Nanobody mutations at the interface with YoeB

The target is the endoribonuclease YoeB from Veillonellaceae.

Target sequence: MYKIEYTREFQKDYMKLKQYPSMVRKLKKLINGLYENPFYHAEKLEPKWKNRYSLRINIQHRLVYNVNIDEQKIKLLSCWTHYE

Starting nanobody, numbered sequentially along the chain: EVQLVESGGGVVQPGGSLRLSCAASGFILSDSRTYWYRQAAGIERELIASISRSGSTSYVKSVKGRFTISRDNSENTMYLQMNSLRAEDTGLYYCAKREVEFGSSPGTRVIVYLYWGQGTLVTVSS

Predicted complex (target, then binder):
């Protein structure tokens, strides 16, 4: 039902995450869940009008994505949390 | 390594019953939607049943009421209980899972495909 795309930033994050099989498995599990229900257990991020959500990959990293209900589209934004 | 192994196929008379198993390894079965397909000779593979991450089930009309999909998470195994079998149920039965992959280019859609088991043969004949 939902079409899922990803950004350049997400792709760069994934290339880092790809080195860790357990995180890849968790990420794929989360993405599979988005096809069923993109809101299940998701934290809605501020500002709320941007319709961005996050799901925890592990204690350090989150999958961040946008949901467009009207177009039935999901855009994966990041999966590597940077601490500055 | 991801692996799906079907078993429980055999020869049965019309009106009989069989229970198919799909043992999964290399992933947790309840982490994605999983499916039963079948393929009769000379026909494309046909979806017959699916079970979601949460356990919600779906069936095609031709098997609804006769077949029951279920899952045992402690055994990481999916089942298909087939009752009131008919000759037209003869075929190779596959379990499958949704798999997702990423391309290397920005803006590429997530690639979604089915990962298949080897199949188990069900023959319904007198």
């Amino acid at each position: 039902m939902y079409k899922i795309e990803y950004t350049r930033e997400f792709q760069k994050d994934y290339m880092k995450l790809k080195q860790y099989p357990s995180m890849v498995r968790k990420l794929k599990k989360l993405i599979n869940g988005l096809y069923e229900n993109p809101f299940y257990h998701a934290e809605k991020l501020e500002p709320k009008w941007k319709n961005r959500y996050s799901l925890r990959i592990n204690i350090q990293h989150r999958l961040v994505y946008n949901v467009n209900i009207d177009e039935q589209k999901i855009k994966l934004l990041s999966c590597w949390t940077h601490y500055e | 390594e991801v692996q799906l192994v079907e078993s429980g196929g055999g020869v049965v008379q019309p009106g009989g019953s069989l229970r198919l198993s799909c043992a999964a390894s290399g992933f947790i079965l309840s982490d994605s939607r999983t499916y039963w397909y079948r393929q009769a000779a000379g026909i494309e593979r046909e979806l017959i049943a699916s079970i979601s991450r949460s356990g919600s089930t779906s069936y095609v009309k031709s098997v609804k009421g006769r077949f029951t999909i279920s899952r045992d998470n402690s055994e990481n195994t999916m089942y298909l209980q087939m009752n009131s079998l008919r000759a037209e149920d003869t075929g190779l039965y596959y379990c499958a899972k949704r798999e997702v992959e990423f391309g290397s280019s920005p803006g590429t859609r997530v690639i979604v495909y089915l990962y298949w088991g080897q199949g188990t043969l069900v023959t319904v004949s007198s």

All structures and binding effects here are computed predictions that only experiments could confirm.

Nanobody Glu101, in the CDR3 loop, forms a salt bridge with target Lys28. What does Glu101→Asp do?

Result: It is predicted to strengthen binding, and this mutant becomes the working design. Asp101 only grazes target Tyr14 and Lys28, so the benefit may come indirectly, from a new hydrogen bond between nanobody Arg98 and the backbone of target Asn32.

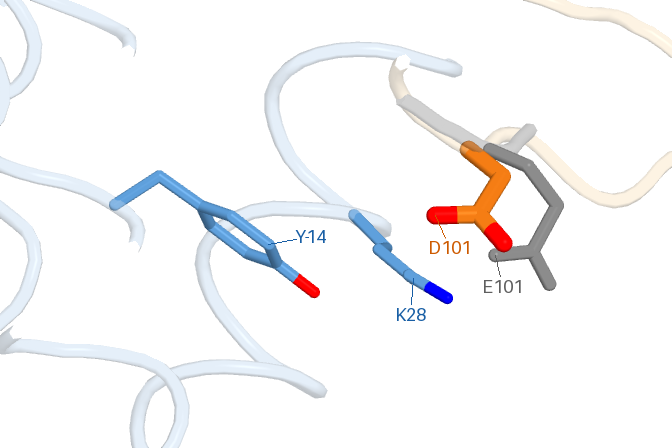
Glu101→Asp, with the old side chain gray, the new one orange, and target Tyr14 and Lys28 blue. Throughout, dashed lines are the polar contacts of just the one model drawn; the text counts only contacts that most of the models share.

CDR3 Thr108 lightly brushes target Ile4, Glu5 and Tyr6. What follows from Thr108→Phe?

Result: Predicted binding strengthens, and the mutation is kept. The nanobody repositions, with Phe108 lying against target Tyr6, Phe10, Tyr14 and Leu76 and making a backbone hydrogen bond to Tyr6. Burying the ring among these largely aromatic neighbors probably helps.

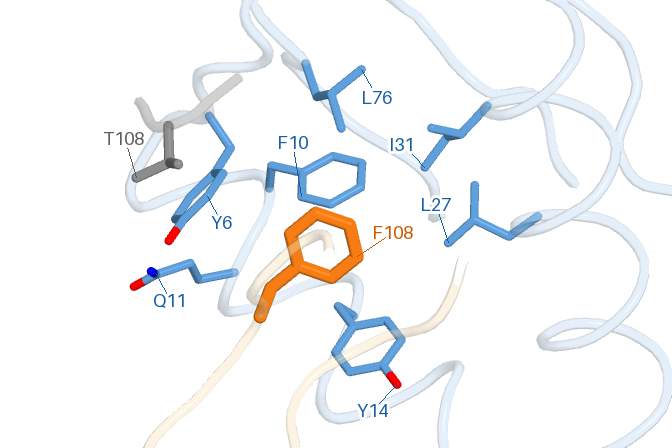
Thr108→Phe near target Tyr6, Phe10, Tyr14 and Leu76, with the old nanobody superimposed on the new.

CDR3 Val112 rests against target Tyr35. How does Val112→Asn fare?

Result: Predicted binding is about the same, so valine stays. Asparagine keeps the contact and adds a hydrogen bond to Tyr35, perhaps offset by the loss of nanobody Arg98's hydrogen bonds to target Asn32.

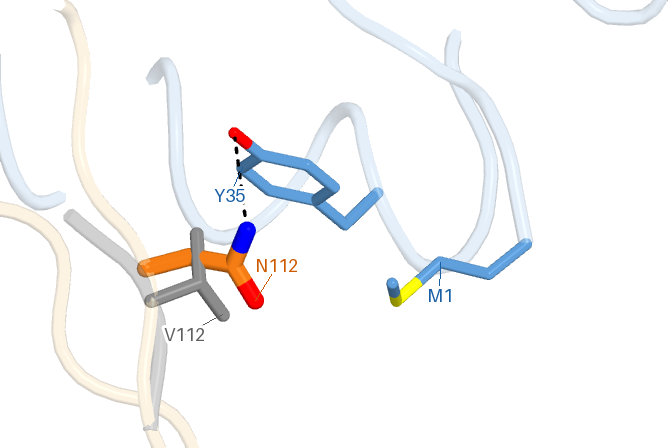
Val112→Asn beside target Met1 and Tyr35.

Arg53 in CDR2 hydrogen-bonds to target Gly33, forms a salt bridge with Glu36 and touches Tyr40. In CDR3, Phe108 sits among the target's aromatics and Val112 meets its Tyr35. What does Arg53→Leu/Phe108→Thr/Val112→Thr do?

Result: The combination is predicted to strengthen binding, and all three mutations carry forward. The nanobody shifts, placing Leu53 against target Asn32 and Glu36, Thr108 against target Tyr6, and Thr112 against target Tyr35. Nanobody Asp31 and Arg98 gain salt bridges to target Arg25 and Glu36, respectively. These may contribute, but no single mutation can be credited.

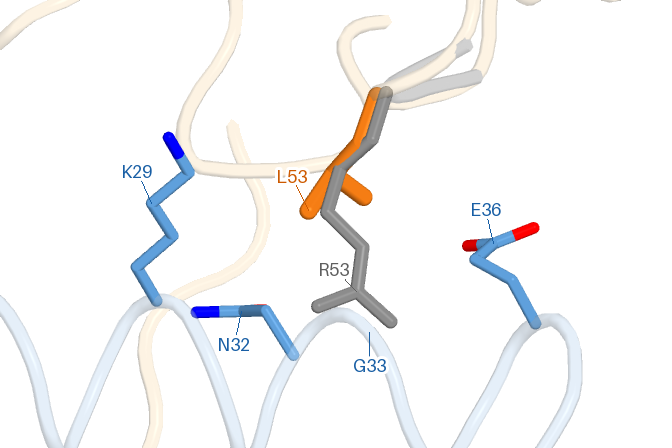
Arg53→Leu near target Asn32, Gly33 and Glu36, with the old nanobody superimposed on the new.

CDR3 Phe102 nestles among target Tyr6, Phe10, Tyr14, Leu27, Lys28 and Ile31. What happens with Phe102→Ile?

Result: Modelled binding hardly changes, and phenylalanine stays. Isoleucine retains target Tyr14, Leu27 and Ile31, which apparently provides enough hydrophobic contact in this mutant.

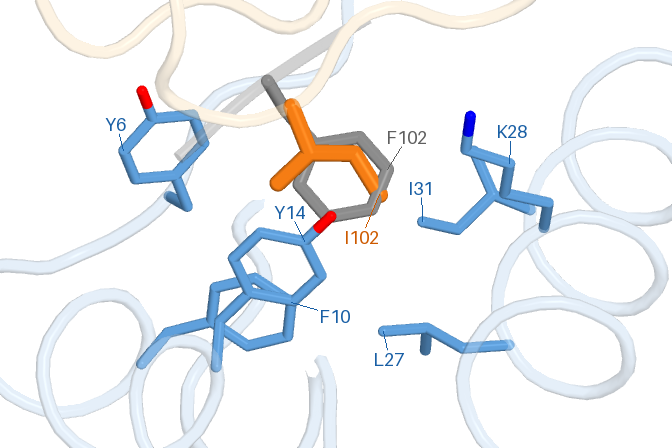
Phe102→Ile among target Tyr6, Phe10, Tyr14, Leu27, Lys28 and Ile31.

Ser32 in CDR1 lies against target Asn32. What is the effect of Ser32→Ile?

Result: It is predicted to weaken binding greatly. Isoleucine still touches target Asn32, but nanobody Leu53 no longer does, and CDR1 loses its contacts with target Arg25. The larger side chain probably crowds this spot.

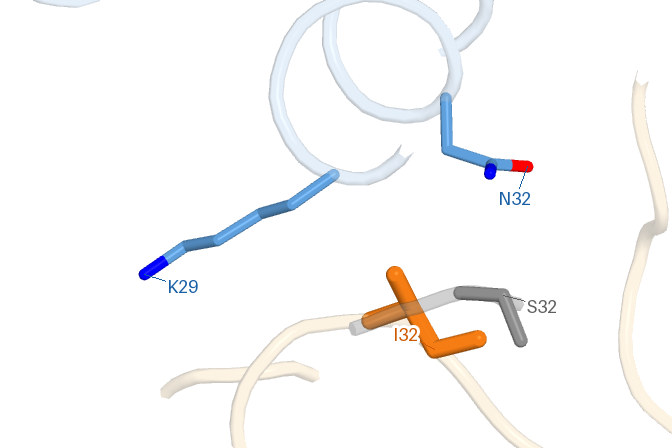
Ser32→Ile beside target Lys29 and Asn32.

CDR3 Ser105 makes a backbone hydrogen bond to target Tyr6. Does Ser105→Thr matter?

Result: Predicted binding holds roughly level, and serine is retained. Threonine makes no lasting target contact, suggesting that this hydrogen bond contributes little.

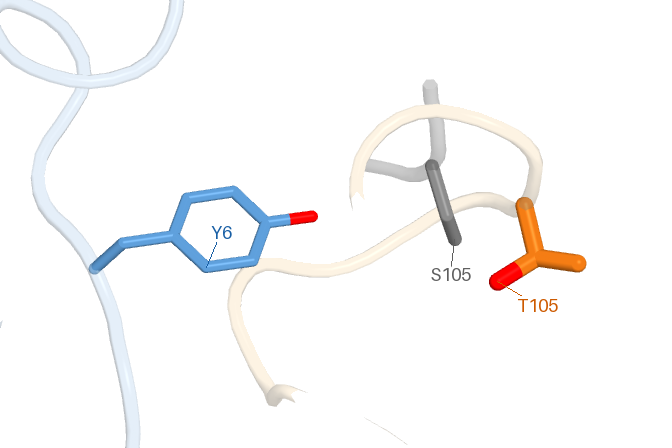
Ser105→Thr near target Tyr6.

Back at nanobody Ser32, which touches target Asn32, what does Ser32→Leu do?

Result: Predicted binding weakens sharply. Leucine keeps the contact, but nanobody Leu53 loses target Asn32 and Glu36. Two differently branched hydrophobic residues now fare alike, so the position seems to need something small or polar.

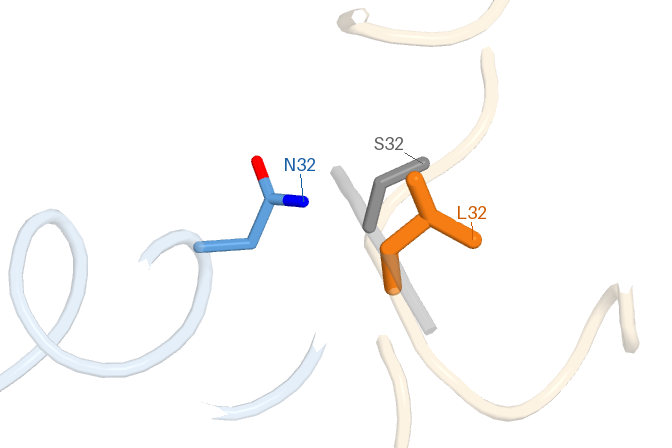
Ser32→Leu beside target Asn32.

CDR3 Arg109 holds its positive charge near that of target Lys3. How does Arg109→Leu fare?

Result: The mutation is predicted to weaken binding, although it removes the repulsion. Leucine only skims target Lys3, Ile4 and Glu5, and may leave a greasy side chain exposed with little packing in return.

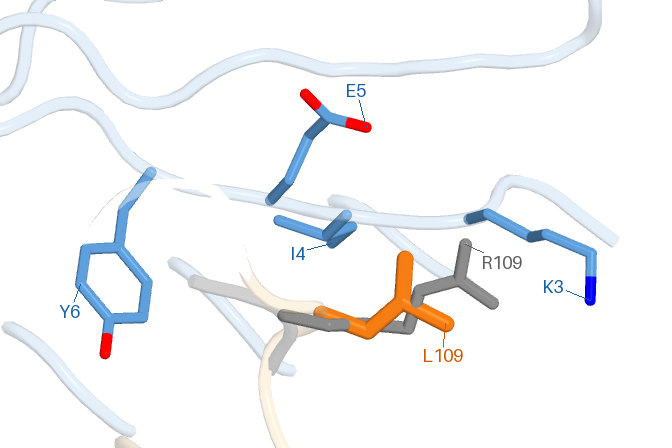
Arg109→Leu near target Lys3, Ile4, Glu5 and Tyr6.

CDR3 Val110 pairs backbone to backbone with Ile4 in a target strand, and its side chain touches Ile4 and Tyr6 there. What comes of Val110→Tyr?

Result: Weaker binding is predicted. Tyrosine lies against target Lys3 instead, the backbone hydrogen bond disappears, and nanobody Arg98 loses its bonds to target Asn32 and Glu36. The ring is probably too bulky to allow close strand pairing.

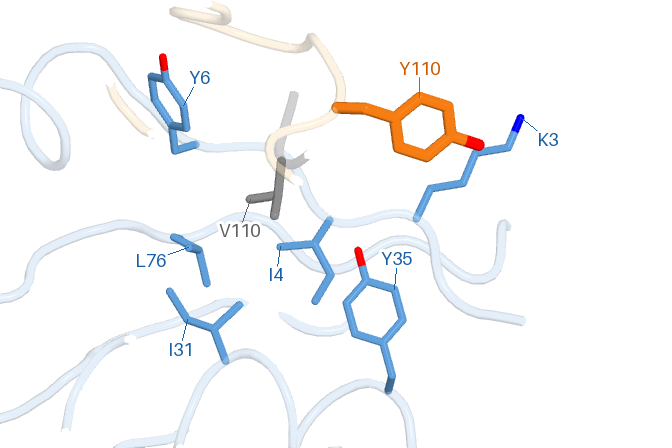
Val110→Tyr near target Lys3, Ile4, Tyr6 and Tyr35.

With nanobody Arg109 still close to the like charge of target Lys3, what does Arg109→Tyr do?

Result: Computed binding is essentially unchanged, so arginine remains. Tyrosine rests against target Lys3 and Glu5, a gain possibly balanced by the loss of CDR1's contacts with target Arg25.

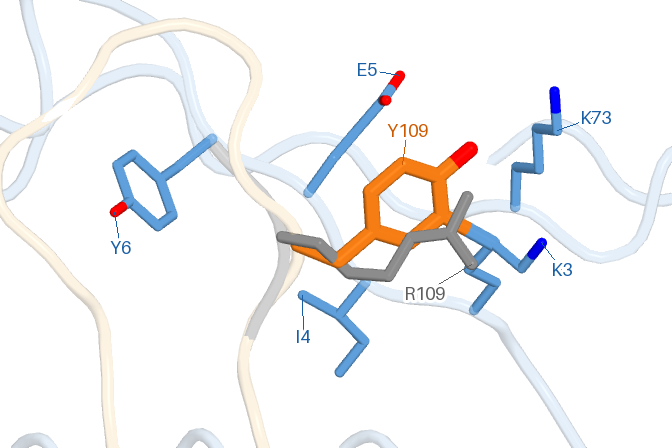
Arg109→Tyr near target Lys3, Glu5 and Lys73.

CDR2 Leu53 leans on target Asn32 and Glu36. What happens with Leu53→Val?

Result: This is predicted to weaken binding. Valine has no consistent target contact, probably because it is too short to reach the helix bearing those residues.

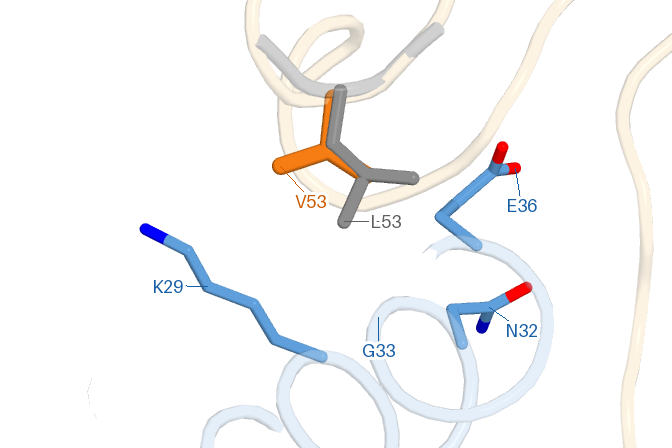
Leu53→Val near target Lys29, Asn32, Gly33 and Glu36.

CDR1 Arg33 forms a salt bridge with target Glu36. What follows from Arg33→Glu?

Result: Modelled binding weakens. Glu33 finds no stable partner, and nanobody Arg98 also loses its salt bridge to target Glu36. Nanobody Ser52 and Ser54 hydrogen-bond to that glutamate instead, but apparently cannot replace the positive charges.

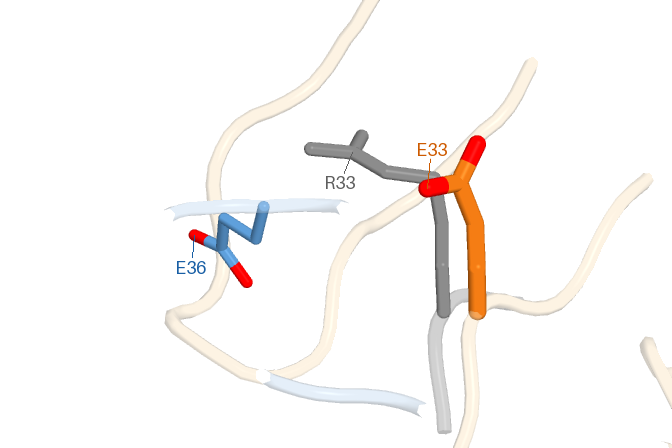
Arg33→Glu near target Glu36.

In CDR3, Arg98 bonds to target Asn32 and Glu36, Gly103 makes backbone hydrogen bonds to target Tyr6 and Gln11, and Thr108 pairs with and rests against target Tyr6. What does Arg98→Ala/Gly103→Asp/Thr108→Val do?

Result: Together they are predicted to weaken binding severely. Ala98 loses hold of the target, Asp103 trades the glycine's bonds for a salt bridge to target Lys18, and Val108 keeps only the backbone pairing. The lost polar contacts are a plausible cause, though the mutations' effects cannot be separated.

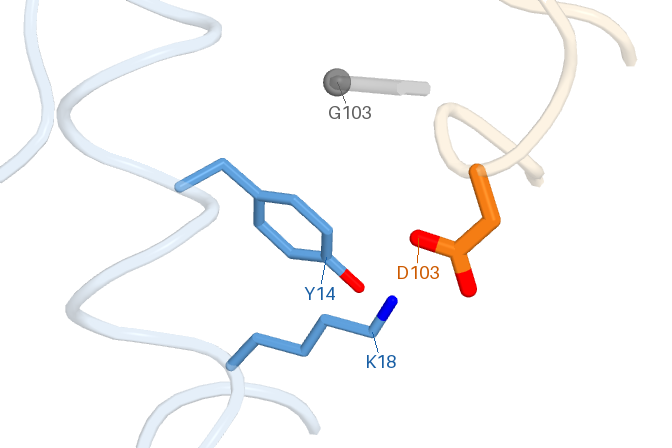
Gly103→Asp near target Tyr14 and Lys18, with the old nanobody superimposed on the new.

The working design's Thr108 touches target Tyr6 and pairs with its backbone. What does Thr108→Phe do now that the nanobody carries Leu53 and Thr112?

Result: It is predicted to strengthen binding and joins the working design. Phe108 preserves both interactions with target Tyr6 and also reaches Gln11, so broader packing probably explains the gain. This suggests that the earlier triple mutant improved despite losing the ring.

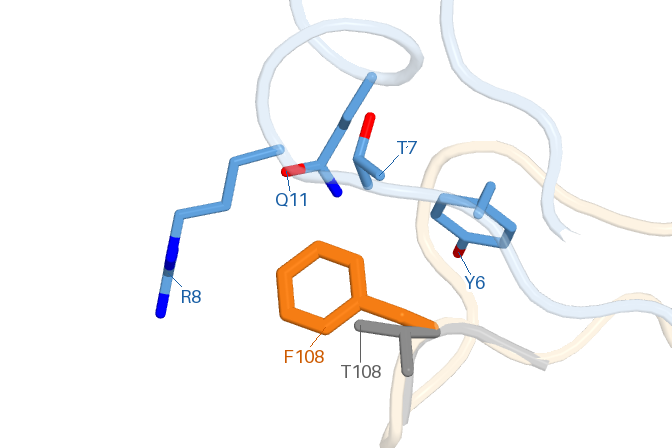
Thr108→Phe beside target Tyr6, Thr7, Arg8 and Gln11.

Nanobody Leu53 contacts target Asn32 and Glu36. How does Leu53→Pro compare?

Result: Much weaker binding is predicted. Proline touches only target Glu36, and farther off, nanobody Phe102 loses target Tyr6 and Phe10. Proline's constrained backbone may distort CDR2 and alter how the nanobody sits.

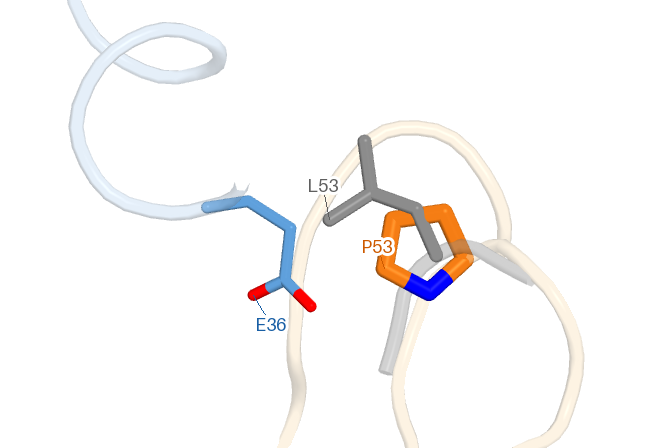
Leu53→Pro near target Glu36, with the old nanobody superimposed on the new.

Nanobody Arg109 remains near the positively charged target Lys3. What does the charge reversal Arg109→Glu do?

Result: It leaves predicted binding about the same and is not adopted. Glutamate touches target Lys3 without forming a salt bridge. Since arginine, tyrosine and glutamate are tolerated while leucine is costly, having a polar group may matter more than charge.

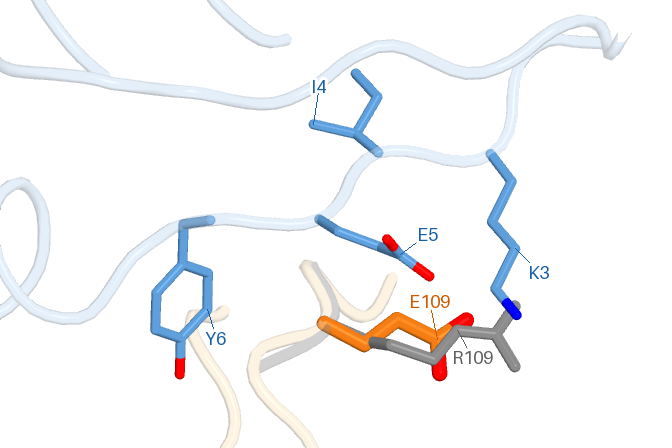
Arg109→Glu near target Lys3, Ile4, Glu5 and Tyr6.

The ring of nanobody Phe102 contacts target Tyr6, Phe10, Tyr14, Leu27, Lys28 and Ile31. What comes of Phe102→Leu?

Result: Predicted binding weakens. Leucine keeps target Tyr14, Leu27 and Ile31, just as isoleucine did without penalty, so those contacts do not explain the difference. It may matter that nanobody Arg98 loses its hydrogen bonds to target Asn32 here, or that the working design now carries Phe108.

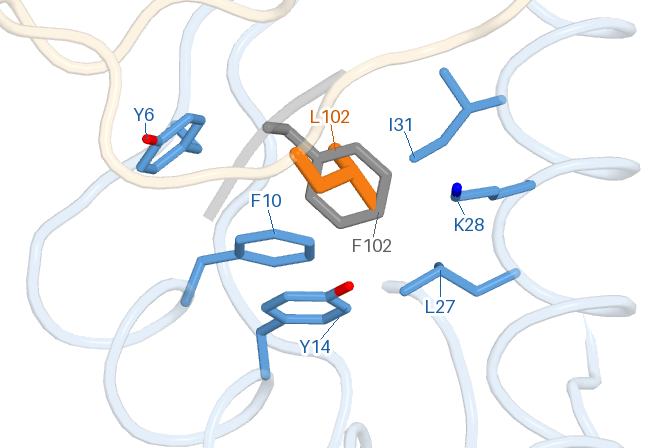
Phe102→Leu among target Tyr6, Phe10, Tyr14, Leu27, Lys28 and Ile31.

In CDR3, Phe102 occupies that same hydrophobic patch, Ser104 grazes target Tyr6, and Arg109 lies near target Lys3. What does Phe102→Leu/Ser104→Leu/Arg109→Glu do?

Result: This mutant is predicted to weaken binding. Leu102 again makes its reduced set of contacts, Leu104 and Glu109 scarcely reach the target, and nanobody Arg98 loses its bonds to target Asn32 and Glu36. The single mutants point to Phe102→Leu as the likely cause, though Ser104→Leu is untested alone.

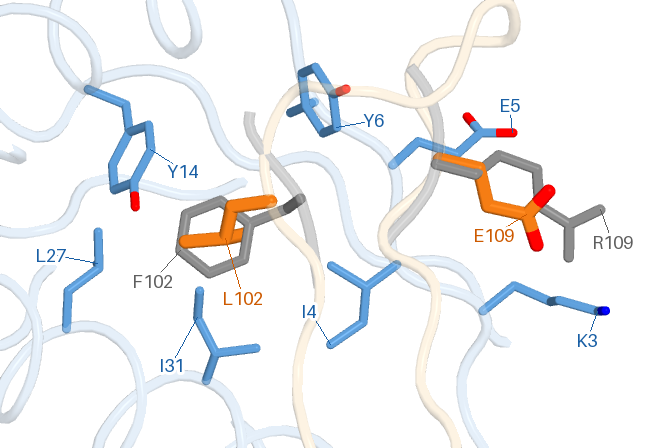
Phe102→Leu/Arg109→Glu near target Lys3, Glu5, Tyr14, Leu27 and Ile31.

The best design overall carries Arg53→Leu/Glu101→Asp/Thr108→Phe/Val112→Thr. It is predicted to bind much more strongly than the starting nanobody, and its interface is modelled with confidence.

Final sequence: EVQLVESGGGVVQPGGSLRLSCAASGFILSDSRTYWYRQAAGIERELIASISLSGSTSYVKSVKGRFTISRDNSENTMYLQMNSLRAEDTGLYYCAKREVDFGSSPGFRVITYLYWGQGTLVTVSS

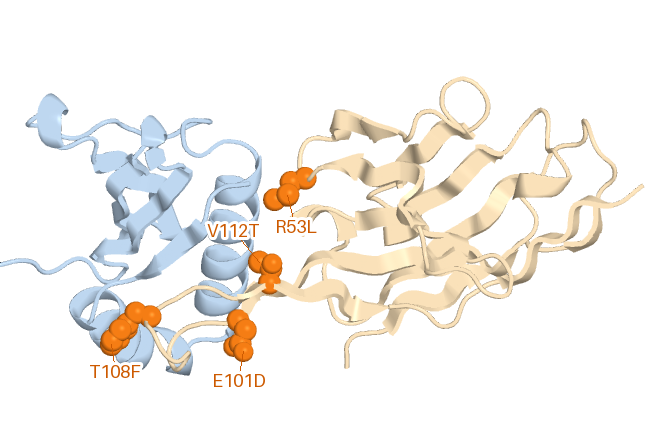
The final complex, with YoeB pale blue, the nanobody pale orange, and side chains that differ from the start as orange spheres.

Against YoeB, the predictions favor a CDR3 that pairs with the target strand at Ile4 and Tyr6 and covers the neighboring hydrophobic patch. On the nanobody, that means a compact valine at 110, phenylalanine at 108, and phenylalanine at 102, where isoleucine is tolerated in the one setting tried. Facing target Asn32 and Glu36, they favor positive charges at nanobody positions 33 and probably 98, a small serine at 32, and the reach of leucine at 53. Aspartate is preferred to glutamate at nanobody position 101, while 105, 109 and 112 accept some polar alternatives. The changes to avoid in the nanobody are bulky hydrophobic residues at 32, a negative charge at 33, valine or proline at 53, leucine at 102 or 109, and tyrosine at 110.